# Designing a minibinder for an ascorbate-specific EIIA protein

Our target is the ascorbate-specific PTS system EIIA component from Lactobacillales.

Target sequence: MAQLEMLRYLHDHDLVRISDRQPENWEEAIRISCENLIDKGIINETYREEVVAAVHNYGPYIVIVPGVAMPHSTDKSSGVFGTAISFTKFKEKIYFEAGNEEKQATLFFTLAAKNPDEHMTNIANLSDLLMTDGVIEALDKITTISDFESLLQT

Starting binder: SPDGLTPLEREARKETYPDIALFARIRVKYTAKRVKKHPEKKGDAIASLEAAIETLENQLRDPKSYSFPKQRESFRKVLREAEDLLEKVKRM

Structure prediction before any mutation:
Amino acid sequence: MAQLEMLRYLHDHDLVRISDRQPENWEEAIRISCENLIDKGIINETYREEVVAAVHNYGPYIVIVPGVAMPHSTDKSSGVFGTAISFTKFKEKIYFEAGNEEKQATLFFTLAAKNPDEHMTNIANLSDLLMTDGVIEALDKITTISDFESLLQT
Amino acid sequence: SPDGLTPLEREARKETYPDIALFARIRVKYTAKRVKKHPEKKGDAIASLEAAIETLENQLRDPKSYSFPKQRESFRKVLREAEDLLEKVKRM
Repeated sequence: MAQLEMLRYLHDHDLVRISDRQPENWEEAIRISCENLIDKGIINETYREEVVAAVHNYGPYIVIVPGVAMPHSTDKSSGVFGTAISFTKFKEKIYFEAGNEEKQATLFFTLAAKNPDEHMTNIANLSDLLMTDGVIEALDKITTISDFESLLQT
Repeated sequence: SPDGLTPLEREARKETYPDIALFARIRVKYTAKRVKKHPEKKGDAIASLEAAIETLENQLRDPKSYSFPKQRESFRKVLREAEDLLEKVKRM
């Protein structure tokens, strides 16, 4: 099923991080959410800082729906070397605007796009996942990698 | 370039436009589910749909969009979905 395909992709490529750290602000949340792809050489710190700067310049466009952020730049970047989506889960809500429940997230899907066809497939699979009834709520409840793995068995 | 875009600008649009349409579709579908389960959030749903519609309309008004007819078609489809949902929510 398409929703399991994104979860399996994330798991099989070691693209899941259940963060022990709670960021103090959304800038730190973006930076932590980029760490997995930076560690894998798929993006660099230039890309990370471009995303932070874009949110400063344009507001929190990366909050796609309440609870879900998708860090990505608004322009082509020299700091992207591969195509992937990573998932970082934080314990507590991170607010992009103080007191605005429409602009907060615990679920961060960092986007990197070098190959357009592969990126389009990844984004389509991510969309299928997020539109599955109950999945955002289920992801928000995970606290360990074992919890994430249990979602693959349903 | 006949459409006023450099080769680099054309490539950038390919990378940007699929994401914009897909994010808008996610927002529209999420809003449809949310307002069905939580009709008390009708005002937030209307605001979200109006913002998505404005974003899509701005993309369609961009003269550079005329060089990407498949992307324009995708934007129009999501725009129609958003407008249909907005009318339904306003009647609730």

Every structure and binding outcome we discuss is a computed prediction, unconfirmed by measurement.

## 1. L22I, F23Y, R27M

According to the prediction, the L22I/F23Y/R27M variant binds worse than its parent, our starting sequence. On the binder's first helix, Ile22 reaches more hydrophobic surface, and Tyr23 adds a hydrogen bond to target His72. But methionine cannot replace Arg27's hydrogen bonds to the target backbone at Val63 and Ile64, a loss that may outweigh those gains.

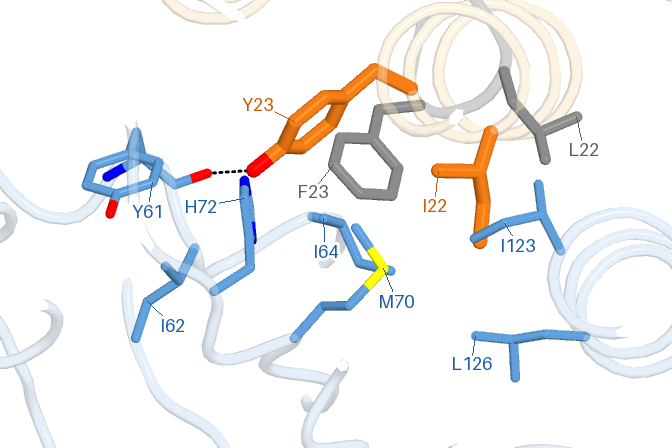
F23Y and L22I, old side chains gray and new ones orange, with target residues including Met70, His72 and Ile123 in blue. The close-ups each come from a single predicted structure, whose polar contacts are dashed; a bond that most other predictions lack is treated as absent in the text.

## 2. R27Y, Y30R

It would seem that R27Y with Y30R leaves predicted affinity far lower. The model cannot place this binder reliably. We might suspect both the loss of Arg27 and the charge introduced where Tyr30 meets the target's hydrophobic Val65, Pro66 and Ile136.

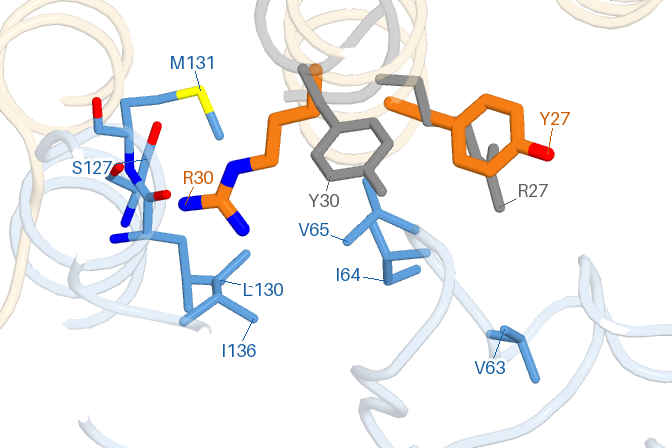
Y30R and R27Y, laid onto the parent's pose, near target Val63, Ile64, Val65 and Ile136.

## 3. F23Y, R27M, Y30F

It is F23Y, R27M and Y30F that we consider next: modelled binding worsens sharply. There is no trustworthy arrangement to inspect. Notice that every variant lacking binder Arg27 loses ground, although none changes it alone.

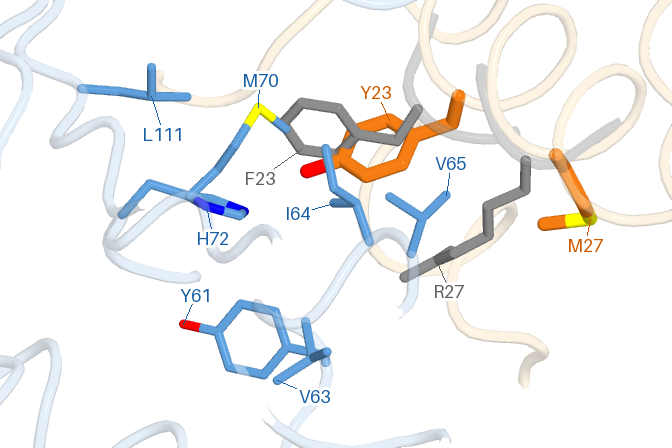
F23Y and R27M near target Val63, Ile64, Met70 and His72.

## 4. F23R, K29I

Where do F23R and K29I leave us? Predicted affinity is greatly diminished, and the binder's placement is uncertain. Its Phe23 normally lies against target Ile64, Met70, His72 and Leu111, a largely nonpolar site where burying arginine could be costly.

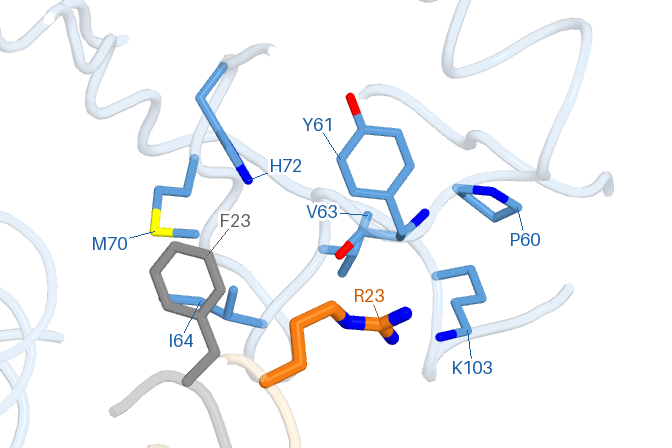
F23R near target Tyr61, Ile64, Met70 and His72.

## 5. L8K, I26P

With L8K and I26P, computed binding deteriorates versus the parent sequence. Binder position 8 has no lasting contact either way. Ile26 rests on target Ile64 and Ser127, whereas Pro26 meets Leu130 and Met131 in a shifted complex. Proline may distort the helix, which would fit the neighboring Arg27 losing its bond to target Val63.

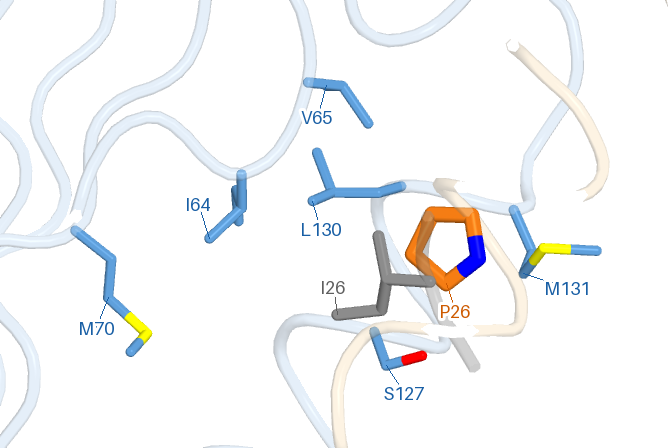
I26P near target Ile64, Ser127, Leu130 and Met131.

## 6. I26T, Y30E

For I26T with Y30E, the model expects binding to fall steeply. It finds no dependable pose, so we can only reason from chemistry: both changes put smaller, more polar side chains opposite mostly hydrophobic target surface.

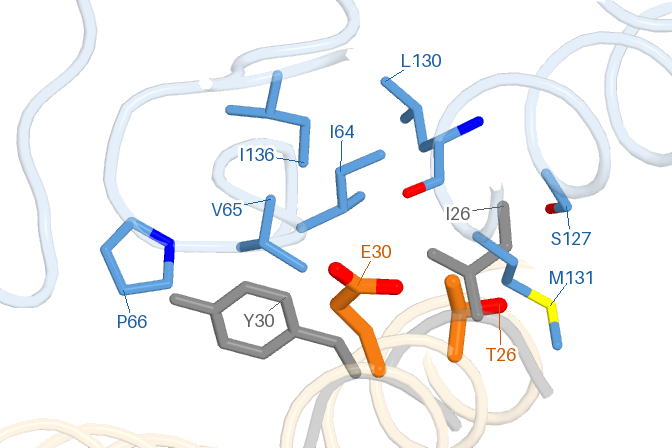
I26T and Y30E near target Ile64, Val65, Pro66 and Ile136.

## 7. E15W, Y30W

According to the prediction, the E15W/Y30W variant binds worse than the parent sequence. Binder position 15 trades a salt bridge with target Lys76 for packing against Lys114 and Pro116. The binder moves, and its Trp30 keeps target Val65 and Pro66 but misses Ile136. Either change could be responsible.

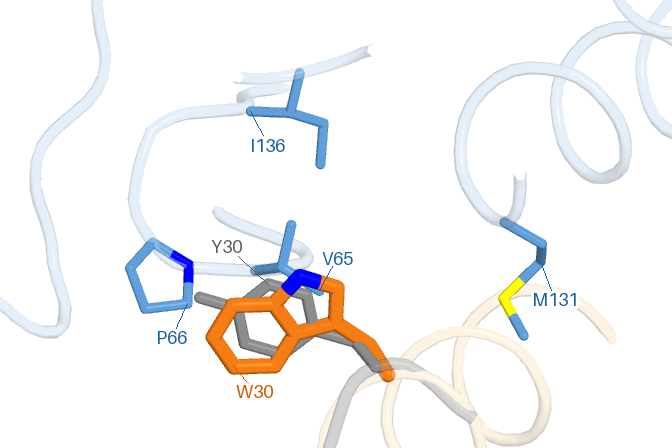
Y30W near target Val65, Pro66, Met131 and Ile136.

## 8. E15Q, V35I, E83Q

It would seem that E15Q, V35I and E83Q leave predicted affinity higher, so all three enter the parent sequence. As the binder repositions, its neutral Gln15 gives up the salt bridge, lies against target Ala113 and hydrogen-bonds to the backbone of Lys114. Binder positions 35 and 83 make no persistent contact, but we cannot rule out their contribution.

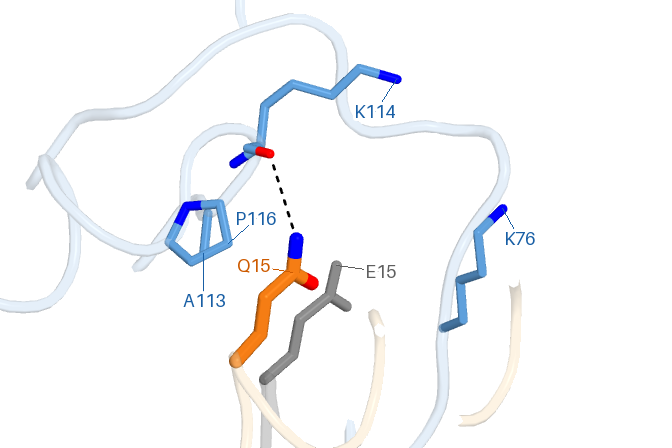
E15Q near target Lys76, Ala113 and Lys114.

## 9. F23Q, K90R

It is the turn of F23Q and K90R: modelled binding improves greatly, and we carry both forward. Binder Gln23 packs against target Tyr61 and Met70 and hydrogen-bonds to His72, while binder Arg90 makes no steady contact. The binder also resettles, bringing its Arg13 and Thr16 onto target Tyr58 and letting its Asp19 bond to target His72. Perhaps the slimmer, polar glutamine permits a fit that phenylalanine prevents.

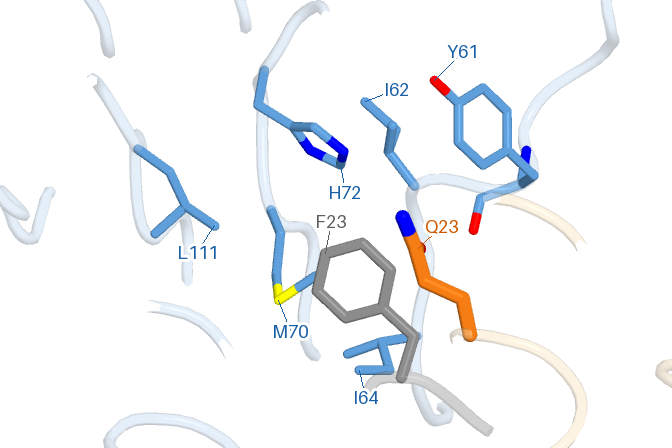
F23Q near target Tyr61, Met70 and His72.

## 10. Q15V, S48A

The status after Q15V and S48A: predicted affinity is much diminished. Binder position 15 now faces target Thr74, and valine keeps that contact. On the second helix, Ala48 loses serine's glancing touch on target Pro66 and Glu102. The binder shifts, and the newly gained links to target Tyr58 and His72 disappear. That may be the cost, though the local contacts do not explain the movement.

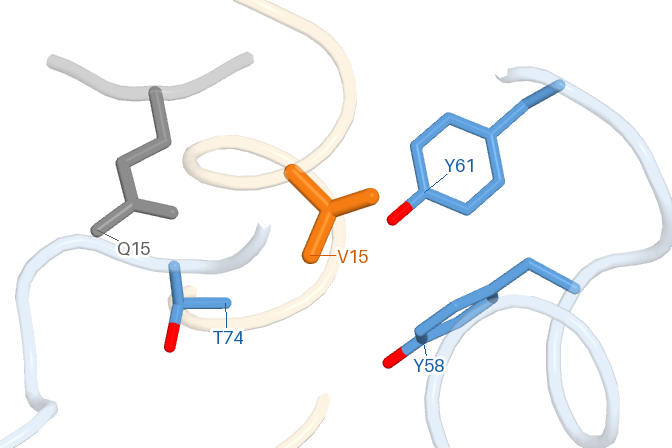
Q15V, with the parent laid onto the new pose, near target Tyr58, Tyr61 and Thr74.

## 11. D19E, K33N

With D19E and K33N, computed binding holds roughly steady, and the parent sequence stays. Binder Glu19 preserves the hydrogen bonds to target His72 and His119, suggesting that either carboxylate suits these histidines. Binder Asn33 adds a bond to the backbone of target Met131, with no clear net benefit.

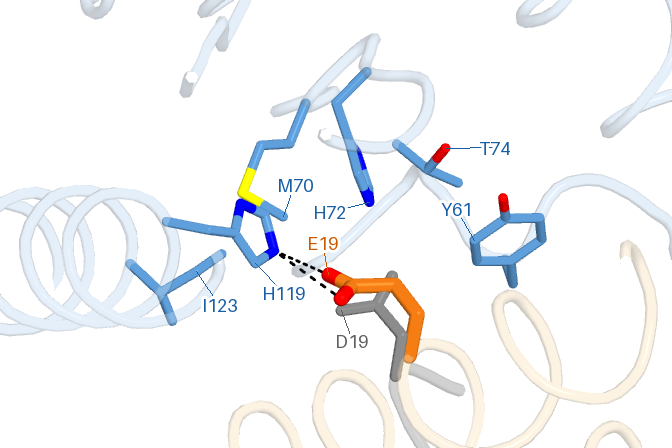
D19E near target His72, Thr74 and His119.

## 12. R13V, H38R, S48R

For R13V, H38R and S48R, the model expects binding to fall a long way. Binder position 13 moves from target Tyr58 to Tyr61. The binder's Arg48 only grazes target Glu102, and its loop residue Arg38 finds no stable partner. In the altered pose, binder Thr16 and Ile20 also leave Tyr58, and Asp19 loses its bond to target His72, plausibly explaining the drop.

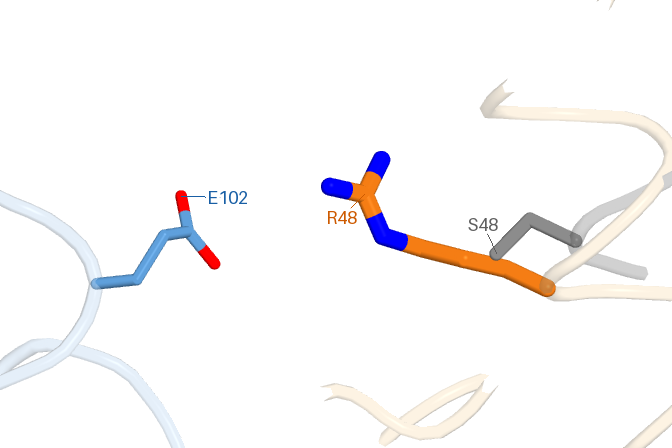
S48R, with the parent laid onto the new pose, near target Glu102.

## 13. I20R, K33R

According to the prediction, the I20R/K33R variant binds far worse than the parent sequence. Binder Arg33 gains a backbone hydrogen bond to target Met131 and a salt bridge with Asp133. However, binder Ile20 spans target Tyr58 and Tyr61, and arginine keeps only Tyr58. A compact hydrophobic side chain may suit those rings better.

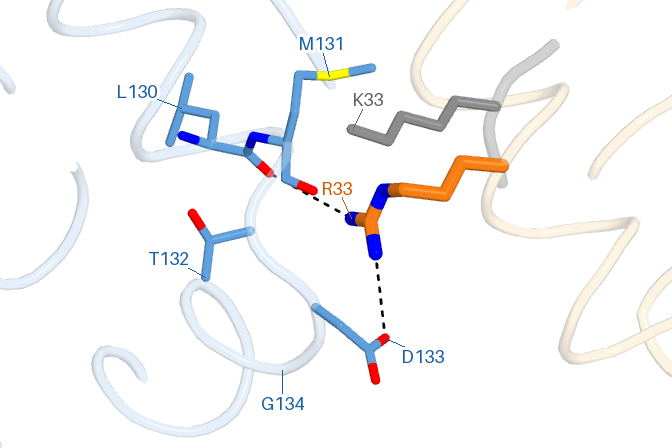
K33R near target Met131 and Asp133.

## 14. I20F, K29V

It would seem that I20F with K29V leaves predicted affinity much lower. Binder Val29 still touches target Met131, but Phe20 holds neither tyrosine, and the displaced binder loses contacts from Thr16, Gln23 and Arg27. Shape may therefore matter at position 20 as well as hydrophobicity.

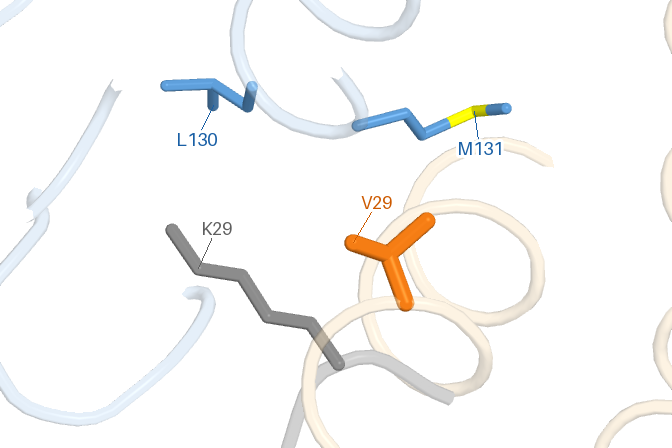
K29V, with the parent laid onto the new pose, near target Leu130 and Met131.

## 15. Q23F, H38Y, A51I

It is Q23F, H38Y and A51I that we examine now: modelled binding worsens greatly. Binder Phe23 regains its hydrophobic site, but the links to target Tyr58 and His72 gained in round 9 vanish. This reversal supports a role for glutamine without isolating it: binder Tyr38 has no lasting contact, but Ile51 gives up alanine's packing on target Glu102.

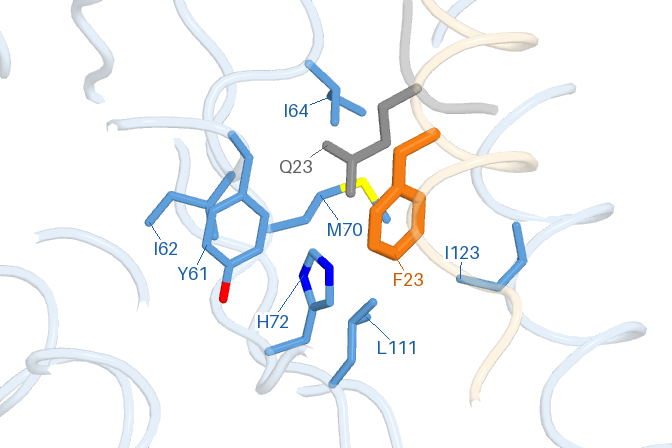
Q23F near target Ile64, Met70, His72, Leu111 and Ile123.

## 16. K29E, Y30W

And the status of K29E with Y30W? Predicted affinity improves over the parent sequence, and we keep both. Binder Glu29 only brushes target Met131, while Trp30 extends tyrosine's packing to target Pro66 and Leu130 and hydrogen-bonds to the Leu130 backbone. The larger ring and its NH seem well matched here. Since Y30W also appears in the losing round 7, any benefit may depend on the pose or the accompanying changes.

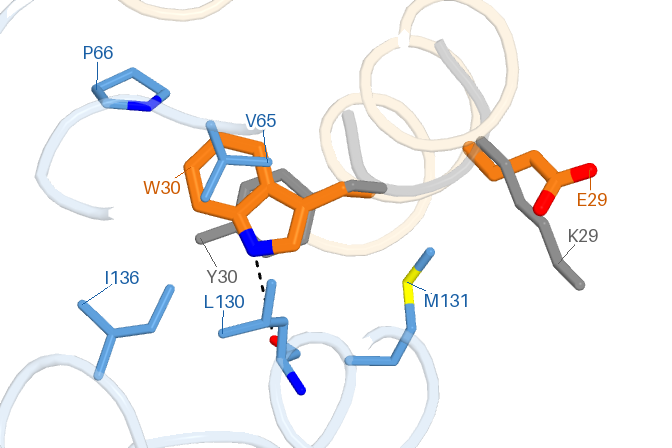
Y30W and K29E near target Val65, Pro66, Leu130, Met131 and Ile136.

## What this target wants

Our best design carries E15Q, F23Q, K29E, Y30W, V35I, E83Q and K90R, and is predicted to bind far better than the start.

Final binder: SPDGLTPLEREARKQTYPDIALQARIRVEWTAKRIKKHPEKKGDAIASLEAAIETLENQLRDPKSYSFPKQRESFRKVLREAQDLLEKVRRM

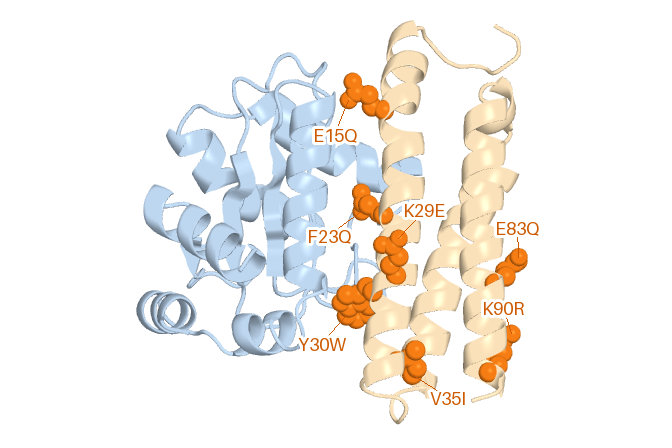
The final complex, with the target pale blue, the binder pale orange and side chains changed from the start as orange spheres.

The binder's first helix carries most of the interface. Because changes always come in groups, our preferences at each position are inferences.

The predictions favor Arg13, Thr16 and a compact hydrophobic Ile20 against the target's Tyr58 and Tyr61 patch, with polar Gln15 beside target Thr74 and Asp75. They favor a carboxylate at binder position 19 for target His72 and His119, and glutamine over phenylalanine at 23. Further along, they favor hydrophobic Ile26 against target Ile64, and Arg27 bonding to the target backbone at Val63 and Ile64. In this pose, binder Trp30 suits the hydrophobic patch around target Val65 and Met131.

They argue against proline within the helix, charge at binder position 30, arginine or phenylalanine at 20, and replacing Arg27. Above all, they disfavor gaining a local contact at the expense of the binder's hold on target Tyr58 and His72.